The target is a DUF7660 family protein from an unclassified Paenibacillus, and the sequence used here may be just one domain of it. Its site is largely helical, combining a hydrophobic patch with an acidic stretch and neighbouring loops.

Target sequence: MGKPNDLIDHIKTKEDFIQFVSLLRDNLAHKPEEWENRALADYFDAIESWMQDMDGFYQNQNKETPADASWQLFASILMAAKYYE

The starting design, a 64-residue minibinder: SPADHFGGPAQAIMRDAVRELRATRDPERQREIVSRLFAATRGLLSPPQRAVKERKVRRVLAAQ

Modelled complex:
Amino acid sequence: MGKPNDLIDHIKTKEDFIQFVSLLRDNLAHKPEEWENRALADYFDAIESWMQDMDGFYQNQNKETPADASWQLFASILMAAKYYE
Amino acid sequence: SPADHFGGPAQAIMRDAVRELRATRDPERQREIVSRLFAATRGLLSPPQRAVKERKVRRVLAAQ
């Protein structure tokens, strides 16, 4: 509910990720105007494009791009695809 | 904002163009918006990124 990274920073486990997905689904249902990518095809295109660009996202935060997949990375991808254009 | 945080180099340009496209059904106006969008993003988008934006524009127009 606060800053975009606050929720994602707390994701550590599979159970955290499942809860995140539920919140994201509810957000789409209740606040579709927040979503730049509302069609499923747009959402998948955004996933692809954001992942091609993700080094910039981490560099802007003075962080290294994660070397390995994680529940937190998956959540970042899903949240980014909501907005990315 | 969250869109600025997660967005790409063309984020604001794309958002504004899509909003304009959804607000008009005049084909001449739509062509002007699309032309302006891709002129304004020249140099900001790689070829695969441009292809993605082109697909989104087509989907927005088809939904009119």
């Amino acid at each position: 509910m606060g800053k975009p990274n606050d929720l994602i920073d707390h994701i550590k486990t599979k159970e955290d990720f499942i809860q995140f997905v539920s919140l994201l689904r509810d957000n789409l249902a209740h606040k579709p105007e927040e979503w730049e990518n509302r069609a499923l095809a747009d959402y998948f295109d955004a996933i692809e494009s954001w992942m091609q660009d993700m080094d910039g996202f981490y560099q802007n935060q003075n962080k290294e791009t994660p070397a390995d997949a994680s529940w937190q990375l998956f959540a970042s991808i899903l949240m980014a695809a909501k907005y990315y254009e | 904002s969250p869109a600025d945080h997660f967005g790409g180099p063309a984020q604001a340009i794309m958002r504004d163009a899509v909003r304009e496209l959804r607000a008009t059904r005049d084909p001449e106006r739509q062509r002007e918006i699309v032309s302006r969008l891709f002129a304004a993003t020249r140099g900001l988008l790689s070829p695969p990124q441009r292809a993605v934006k082109e697909r989104k524009v087509r989907r927005v127009l088809a939904a009119q």

All structures and binding outcomes here come from computational prediction, not measurement.

At the start, the binder's first helix lies against the target's P4, F57, M79, A80 and Y83. Its second helix meets the target's E36 and E85, and its fourth presents basic side chains to the target's D42 and D45. Each step makes one or two substitutions in the incumbent, the best design so far, and is compared with it.

What happens with A3I, in the binder's first helix? It is predicted to diminish binding. The alanine rests against the target's Y83, but with isoleucine the model cannot place the binder reliably. A side chain that branches next to the backbone may fit poorly here. The starting design remains the incumbent.

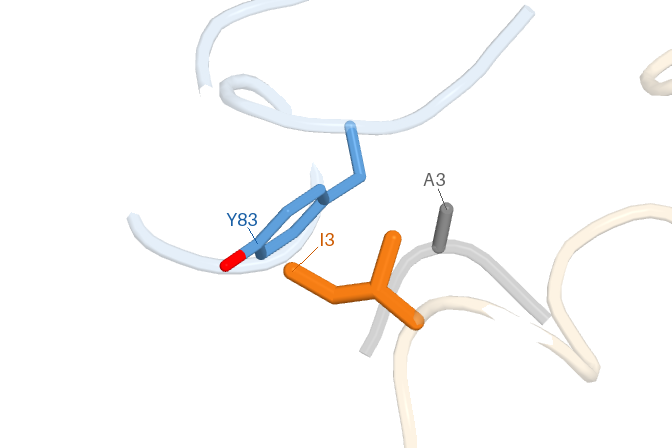
A3I near the target's Y83, with the variant laid onto the earlier pose, the old side chain gray, the new one orange and target residues blue. Throughout, dashed lines are the polar contacts of just the one model drawn; the text follows the consensus of the predictions, so the two can differ.

How do A3D and H5Y fare together in that helix? Predicted binding is about unchanged, so neither is kept. Aspartate loses the alanine's contact with the target's Y83. Tyrosine lies against the target's P4 and F57 but lacks the histidine's hydrogen bond to the target's N5. The substitutions could each be neutral, or could offset one another.

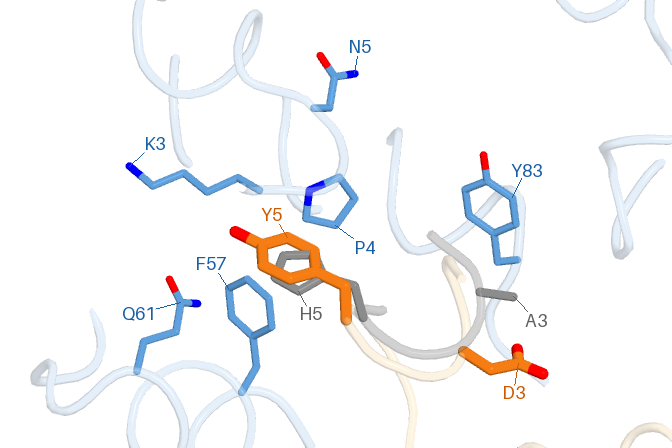
H5Y and A3D with the target's K3, P4, N5, F57, Q61 and Y83.

What about P9R, in a binder loop, with Q11Y in the second helix? The pair is expected to hurt and is dropped. The proline only grazes the target's D53 and Y84, while the glutamine hydrogen-bonds to the backbone of the target's Y83 and E85. The variant has no dependable placement. Losing either the loop's stiffness or the amide's bonds could be responsible.

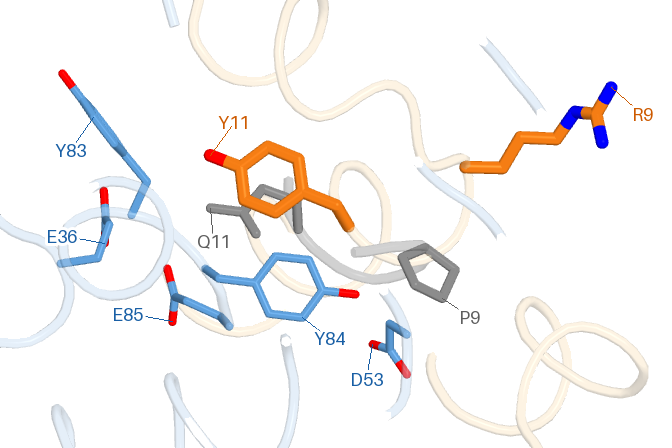
Q11Y and P9R with the target's E36, D53, Y83, Y84 and E85.

What does P2V do at the start of the first helix? This design is less likely to bind, by the model, and the incumbent stands. Proline nestles against the target's P4 and Y83, whereas the valine variant finds no settled position. Valine is also small and nonpolar, so the ring's shape or rigidity may be what matters.

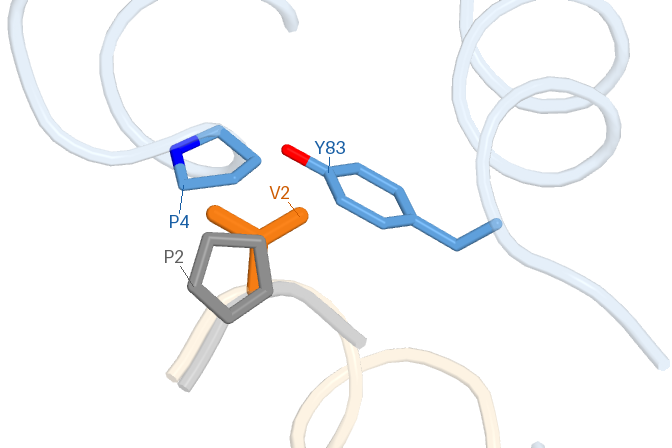
P2V with the target's P4 and Y83.

What if H5Y is paired with Q11N? The combination is predicted to boost binding and becomes the incumbent. Tyrosine covers the target's P4, N5, F57 and Q61, keeping the hydrogen bond to N5 and adding one to Q61. The shorter asparagine preserves the bonds to the backbone of the target's Y83 and E85. Elsewhere, the binder's K53 gains a hydrogen bond to the target's Y84, and its K56 trades contacts with the target's N37 and D42 for a salt bridge to D45. Neither substitution is tested alone, so the gain belongs to the pair.

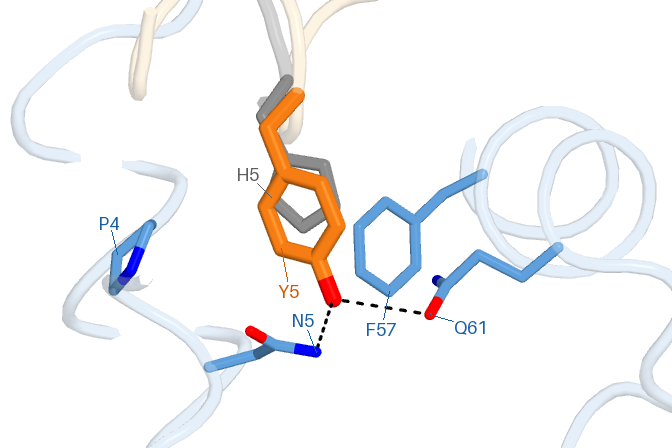
H5Y with the target's P4, N5, F57 and Q61.

How does the design respond to G8L in the loop and M14W in the second helix? It is predicted to bind much worse, and both are discarded. The glycine only skims the target's N60, and the methionine leans on the target's E85. With the replacements, the binder's position becomes uncertain. Leucine may restrict the loop, or tryptophan may be too bulky, and this step cannot separate the two.

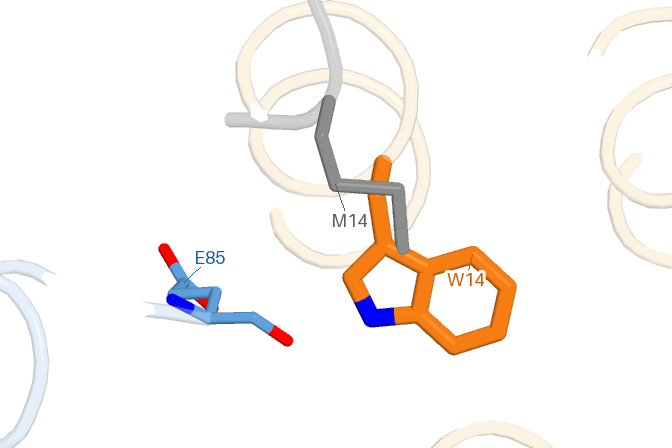
M14W with the target's E85.

What comes of R15K, also in the second helix? It is expected to hurt, so arginine stays. Arginine lies against the target's E36 and E85, while lysine forms a salt bridge with E36 but leaves E85. The binder also loses the bridge from R19 to the target's E36 and the bond from N11 to the target's Y83 backbone. Arginine's broader tip may support this network in a way that charge alone does not.

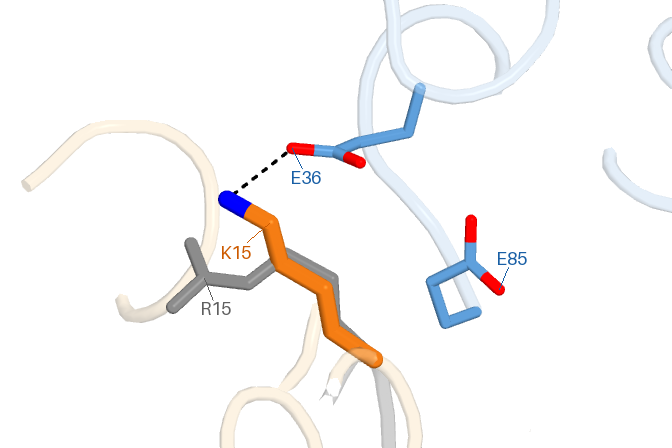
R15K with the target's E36 and E85.

And G7R, in the first helix? The model predicts greatly diminished binding, leaving the incumbent in place. Glycine and arginine alike only brush the target's Y84, but the surroundings shift. The binder's F6 loses its backbone hydrogen bond to the target's W50, its K53 the bond to Y84, and its K56 the bridge to D45. New contacts appear without compensating, which suggests that a large side chain disturbs how the binder sits.

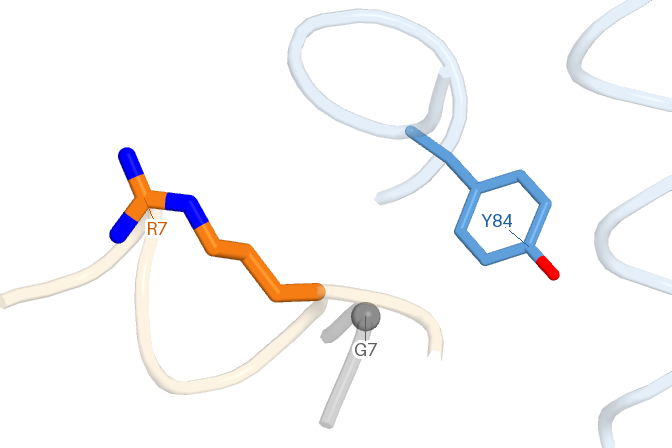
G7R with the target's Y84.

What does A3M bring to the first helix? It is predicted to bind better and is carried forward. Methionine keeps the alanine's contact with the target's Y83 and also reaches the target's E36, while the binder's N11 settles against the target's Y84. Unlike isoleucine, methionine is unbranched and flexible, which may let it add contact without crowding.

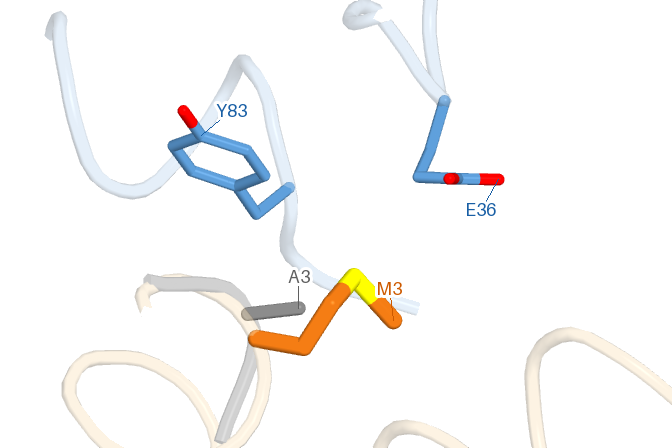
A3M with the target's E36 and Y83.

How does V52Y fare in the binder's fourth helix? It makes the design less likely to bind, by the model, and is not kept. Valine touches the target's S49. Tyrosine spreads across the target's D45, A46, S49, Y84 and E85 and hydrogen-bonds to the Y84 backbone. However, the binder's N11 loses its hold on the target's Y83 and Y84, and its R15 leaves the target's E36. The ring seems to win its contacts at the second helix's expense.

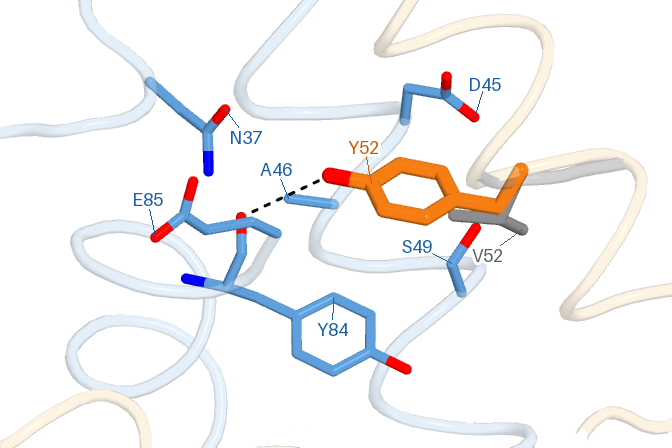
V52Y with the target's N37, D45, A46, S49, Y84 and E85, the old binder laid onto the new pose.

What is the effect of Y5F in the first helix? Predicted binding holds about level, and the incumbent keeps its tyrosine. Phenylalanine lies against the target's P4, N5, F57 and Q61 without the hydrogen bonds to N5 and Q61. The aromatic ring therefore appears to matter more than the hydroxyl.

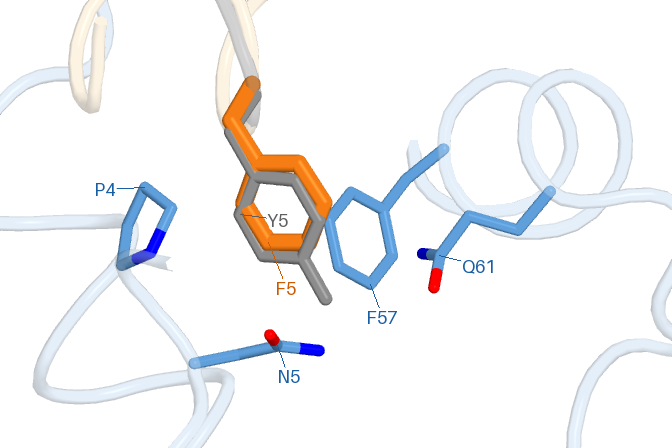
Y5F with the target's P4, N5, F57 and Q61.

What happens when N11F in the second helix joins K53R in the fourth? They are expected to hurt badly, and neither survives. Phenylalanine touches the target's Y83 and Y84, but its side chain cannot make the amide's backbone hydrogen bonds. Arginine exchanges the lysine's bond to the target's Y84 for a salt bridge to the target's D53 and a bond to the E85 backbone. Losing the amide is a plausible cause, though arginine may contribute.

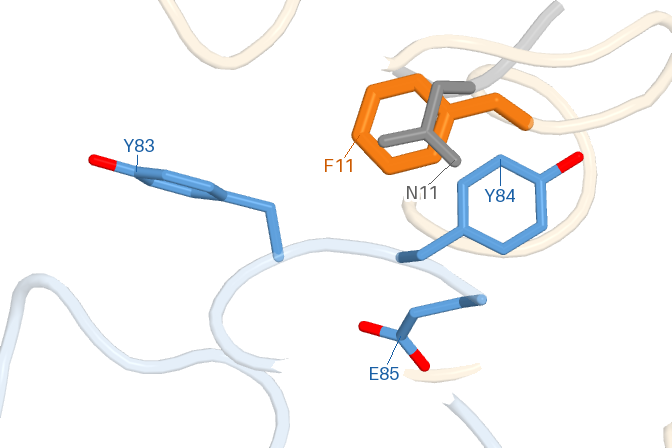
N11F with the target's Y83, Y84 and E85.

How about M14Y and K56Y, in those same two helices? Predicted binding falls sharply, so the incumbent is unchanged. Methionine contacts the target's E85 and lysine forms a salt bridge with the target's D45, but the double variant cannot be placed with confidence. Extra bulk at binder position 14 or lost charge at 56 could each explain this.

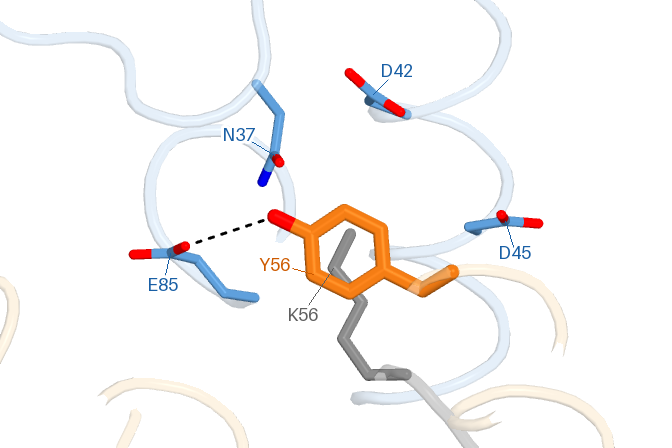
K56Y with the target's N37, D42, D45 and E85.

What does M14R do alone? It is predicted to bind far worse and is set aside. Arginine might seem a natural partner for the target's E85, which the methionine touches, yet no reliable complex emerges. Together with the tryptophan and tyrosine variants, this suggests a need for a slim, nonpolar side chain, although only arginine is tested in isolation.

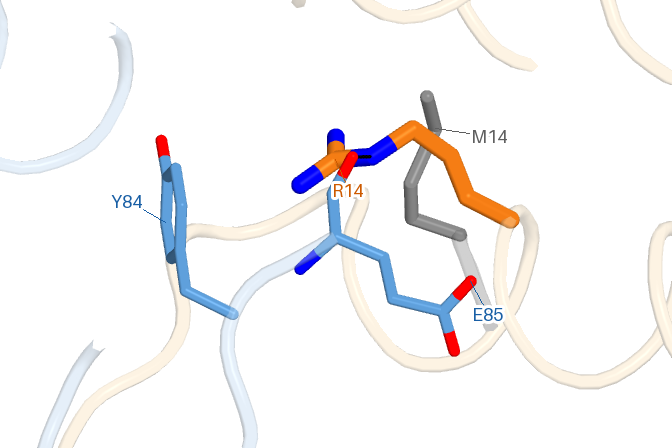
M14R with the target's Y84 and E85.

Where does P2S lead, back in the first helix? The design is much less likely to bind, by the model, and proline stays. Serine removes the ring that sits against the target's P4 and Y83, and the binder's placement becomes unreliable. As with valine, the likely loss is proline's fit or its restraint on the backbone.

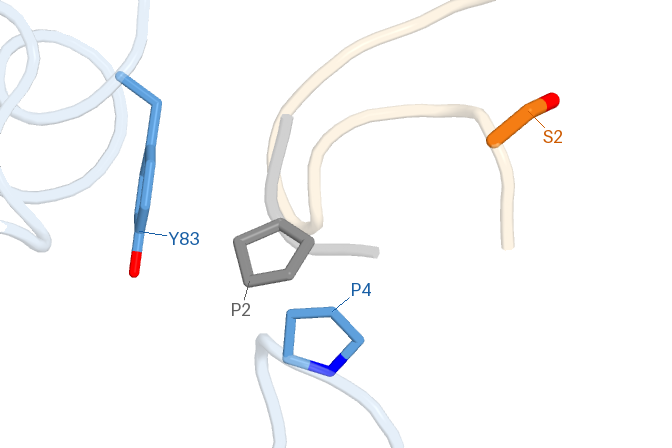
P2S with the target's P4 and Y83, the variant laid onto the earlier pose.

What if P2S comes with M3D? This pair is predicted to diminish binding greatly and is rejected. Serine makes no consistent contact, while aspartate loses the target's E36 and only grazes Y83. An acid seems ill suited beside the target's E36, but P2S alone already carries a large predicted cost, so the aspartate's share is unknown.

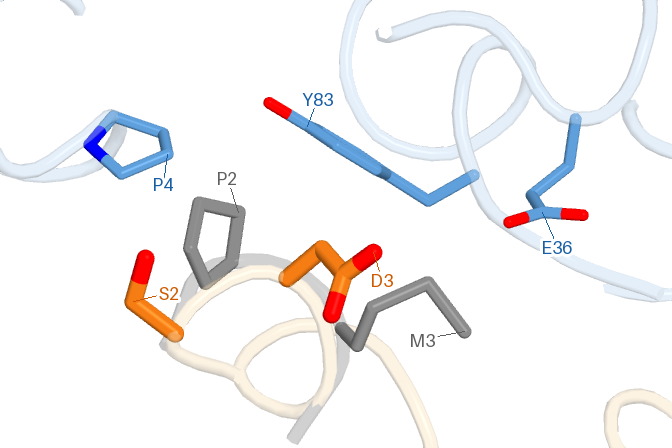
M3D and P2S with the target's P4, E36 and Y83.

What does V52I change in the fourth helix? It is expected to help, and the variant takes over as incumbent. Isoleucine keeps the valine's contact with the target's S49 and extends to the target's Q52 and D53. The binder's R59 gains a salt bridge to the target's D42 and a bond to the A41 backbone, while its R55 and R59 lose bridges to D45, and R55 also to E48. A modest enlargement seems to fill space without the disruption seen with tyrosine.

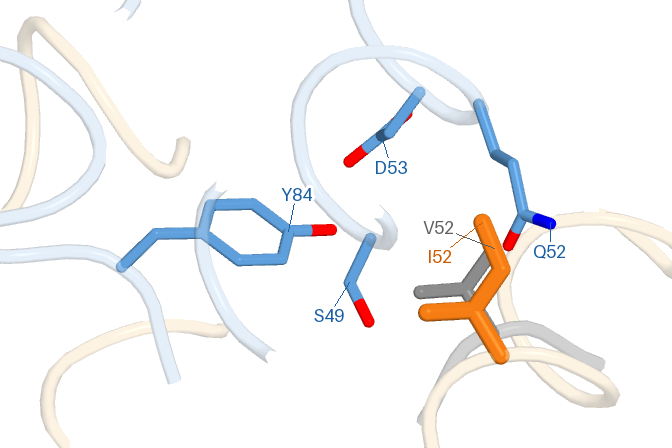
V52I with the target's S49, Q52, D53 and Y84.

What about K53E, next door on the binder? It is predicted to bind much worse, so lysine is retained. Lysine hydrogen-bonds to the target's Y84, and with glutamate the model finds no trustworthy arrangement. Repulsion from the target's nearby D53 and E85 is a reasonable explanation.

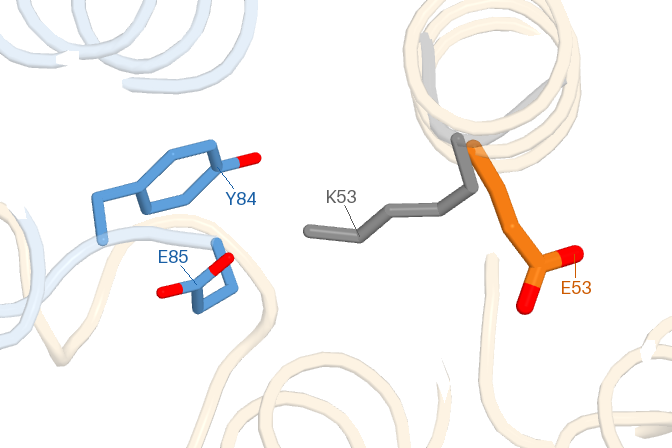
K53E with the target's Y84 and E85, the variant laid onto the earlier pose.

The best design overall carries A3M, H5Y, Q11N and V52I. It is predicted to bind far better than the start, with a confidently modelled interface.

Final sequence: SPMDYFGGPANAIMRDAVRELRATRDPERQREIVSRLFAATRGLLSPPQRAIKERKVRRVLAAQ

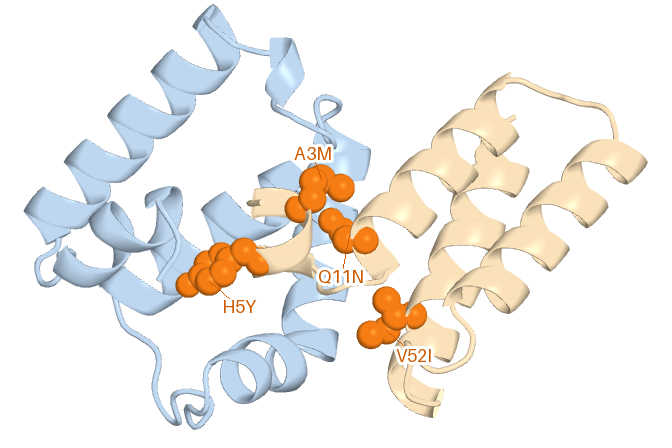
The whole final complex, with the target pale blue, the binder pale orange and side chains that differ from the start as orange spheres.

What, then, does this target want from a binder? In the first helix, the predictions favor proline at position 2 and methionine at 3 against the target's Y83, and an aromatic ring at 5 over the target's F57. The binder's F6, never varied, covers the target's F57, M79, A80 and Y83. In the second helix, they favor an amide at 11 bonding to the target's backbone, methionine at 14 beside the target's E85, and arginine at 15 spanning the target's E36 and E85. In the fourth, they favor isoleucine at 52 and lysine at 53. The binder's R19, R22, K56 and R59 supply positive charge to the target's E36, D42 and D45, though none is tested alone.

The predictions argue against replacing the binder's P2, and against isoleucine at 3, arginine at 7 or 14, lysine at 15, tyrosine at 52 and glutamate at 53. Aromatic rings at 11 and 14 also look unfavorable, but appear only in paired substitutions. Throughout, the model prefers modest additions that preserve neighbouring contacts over bulky ones that displace them.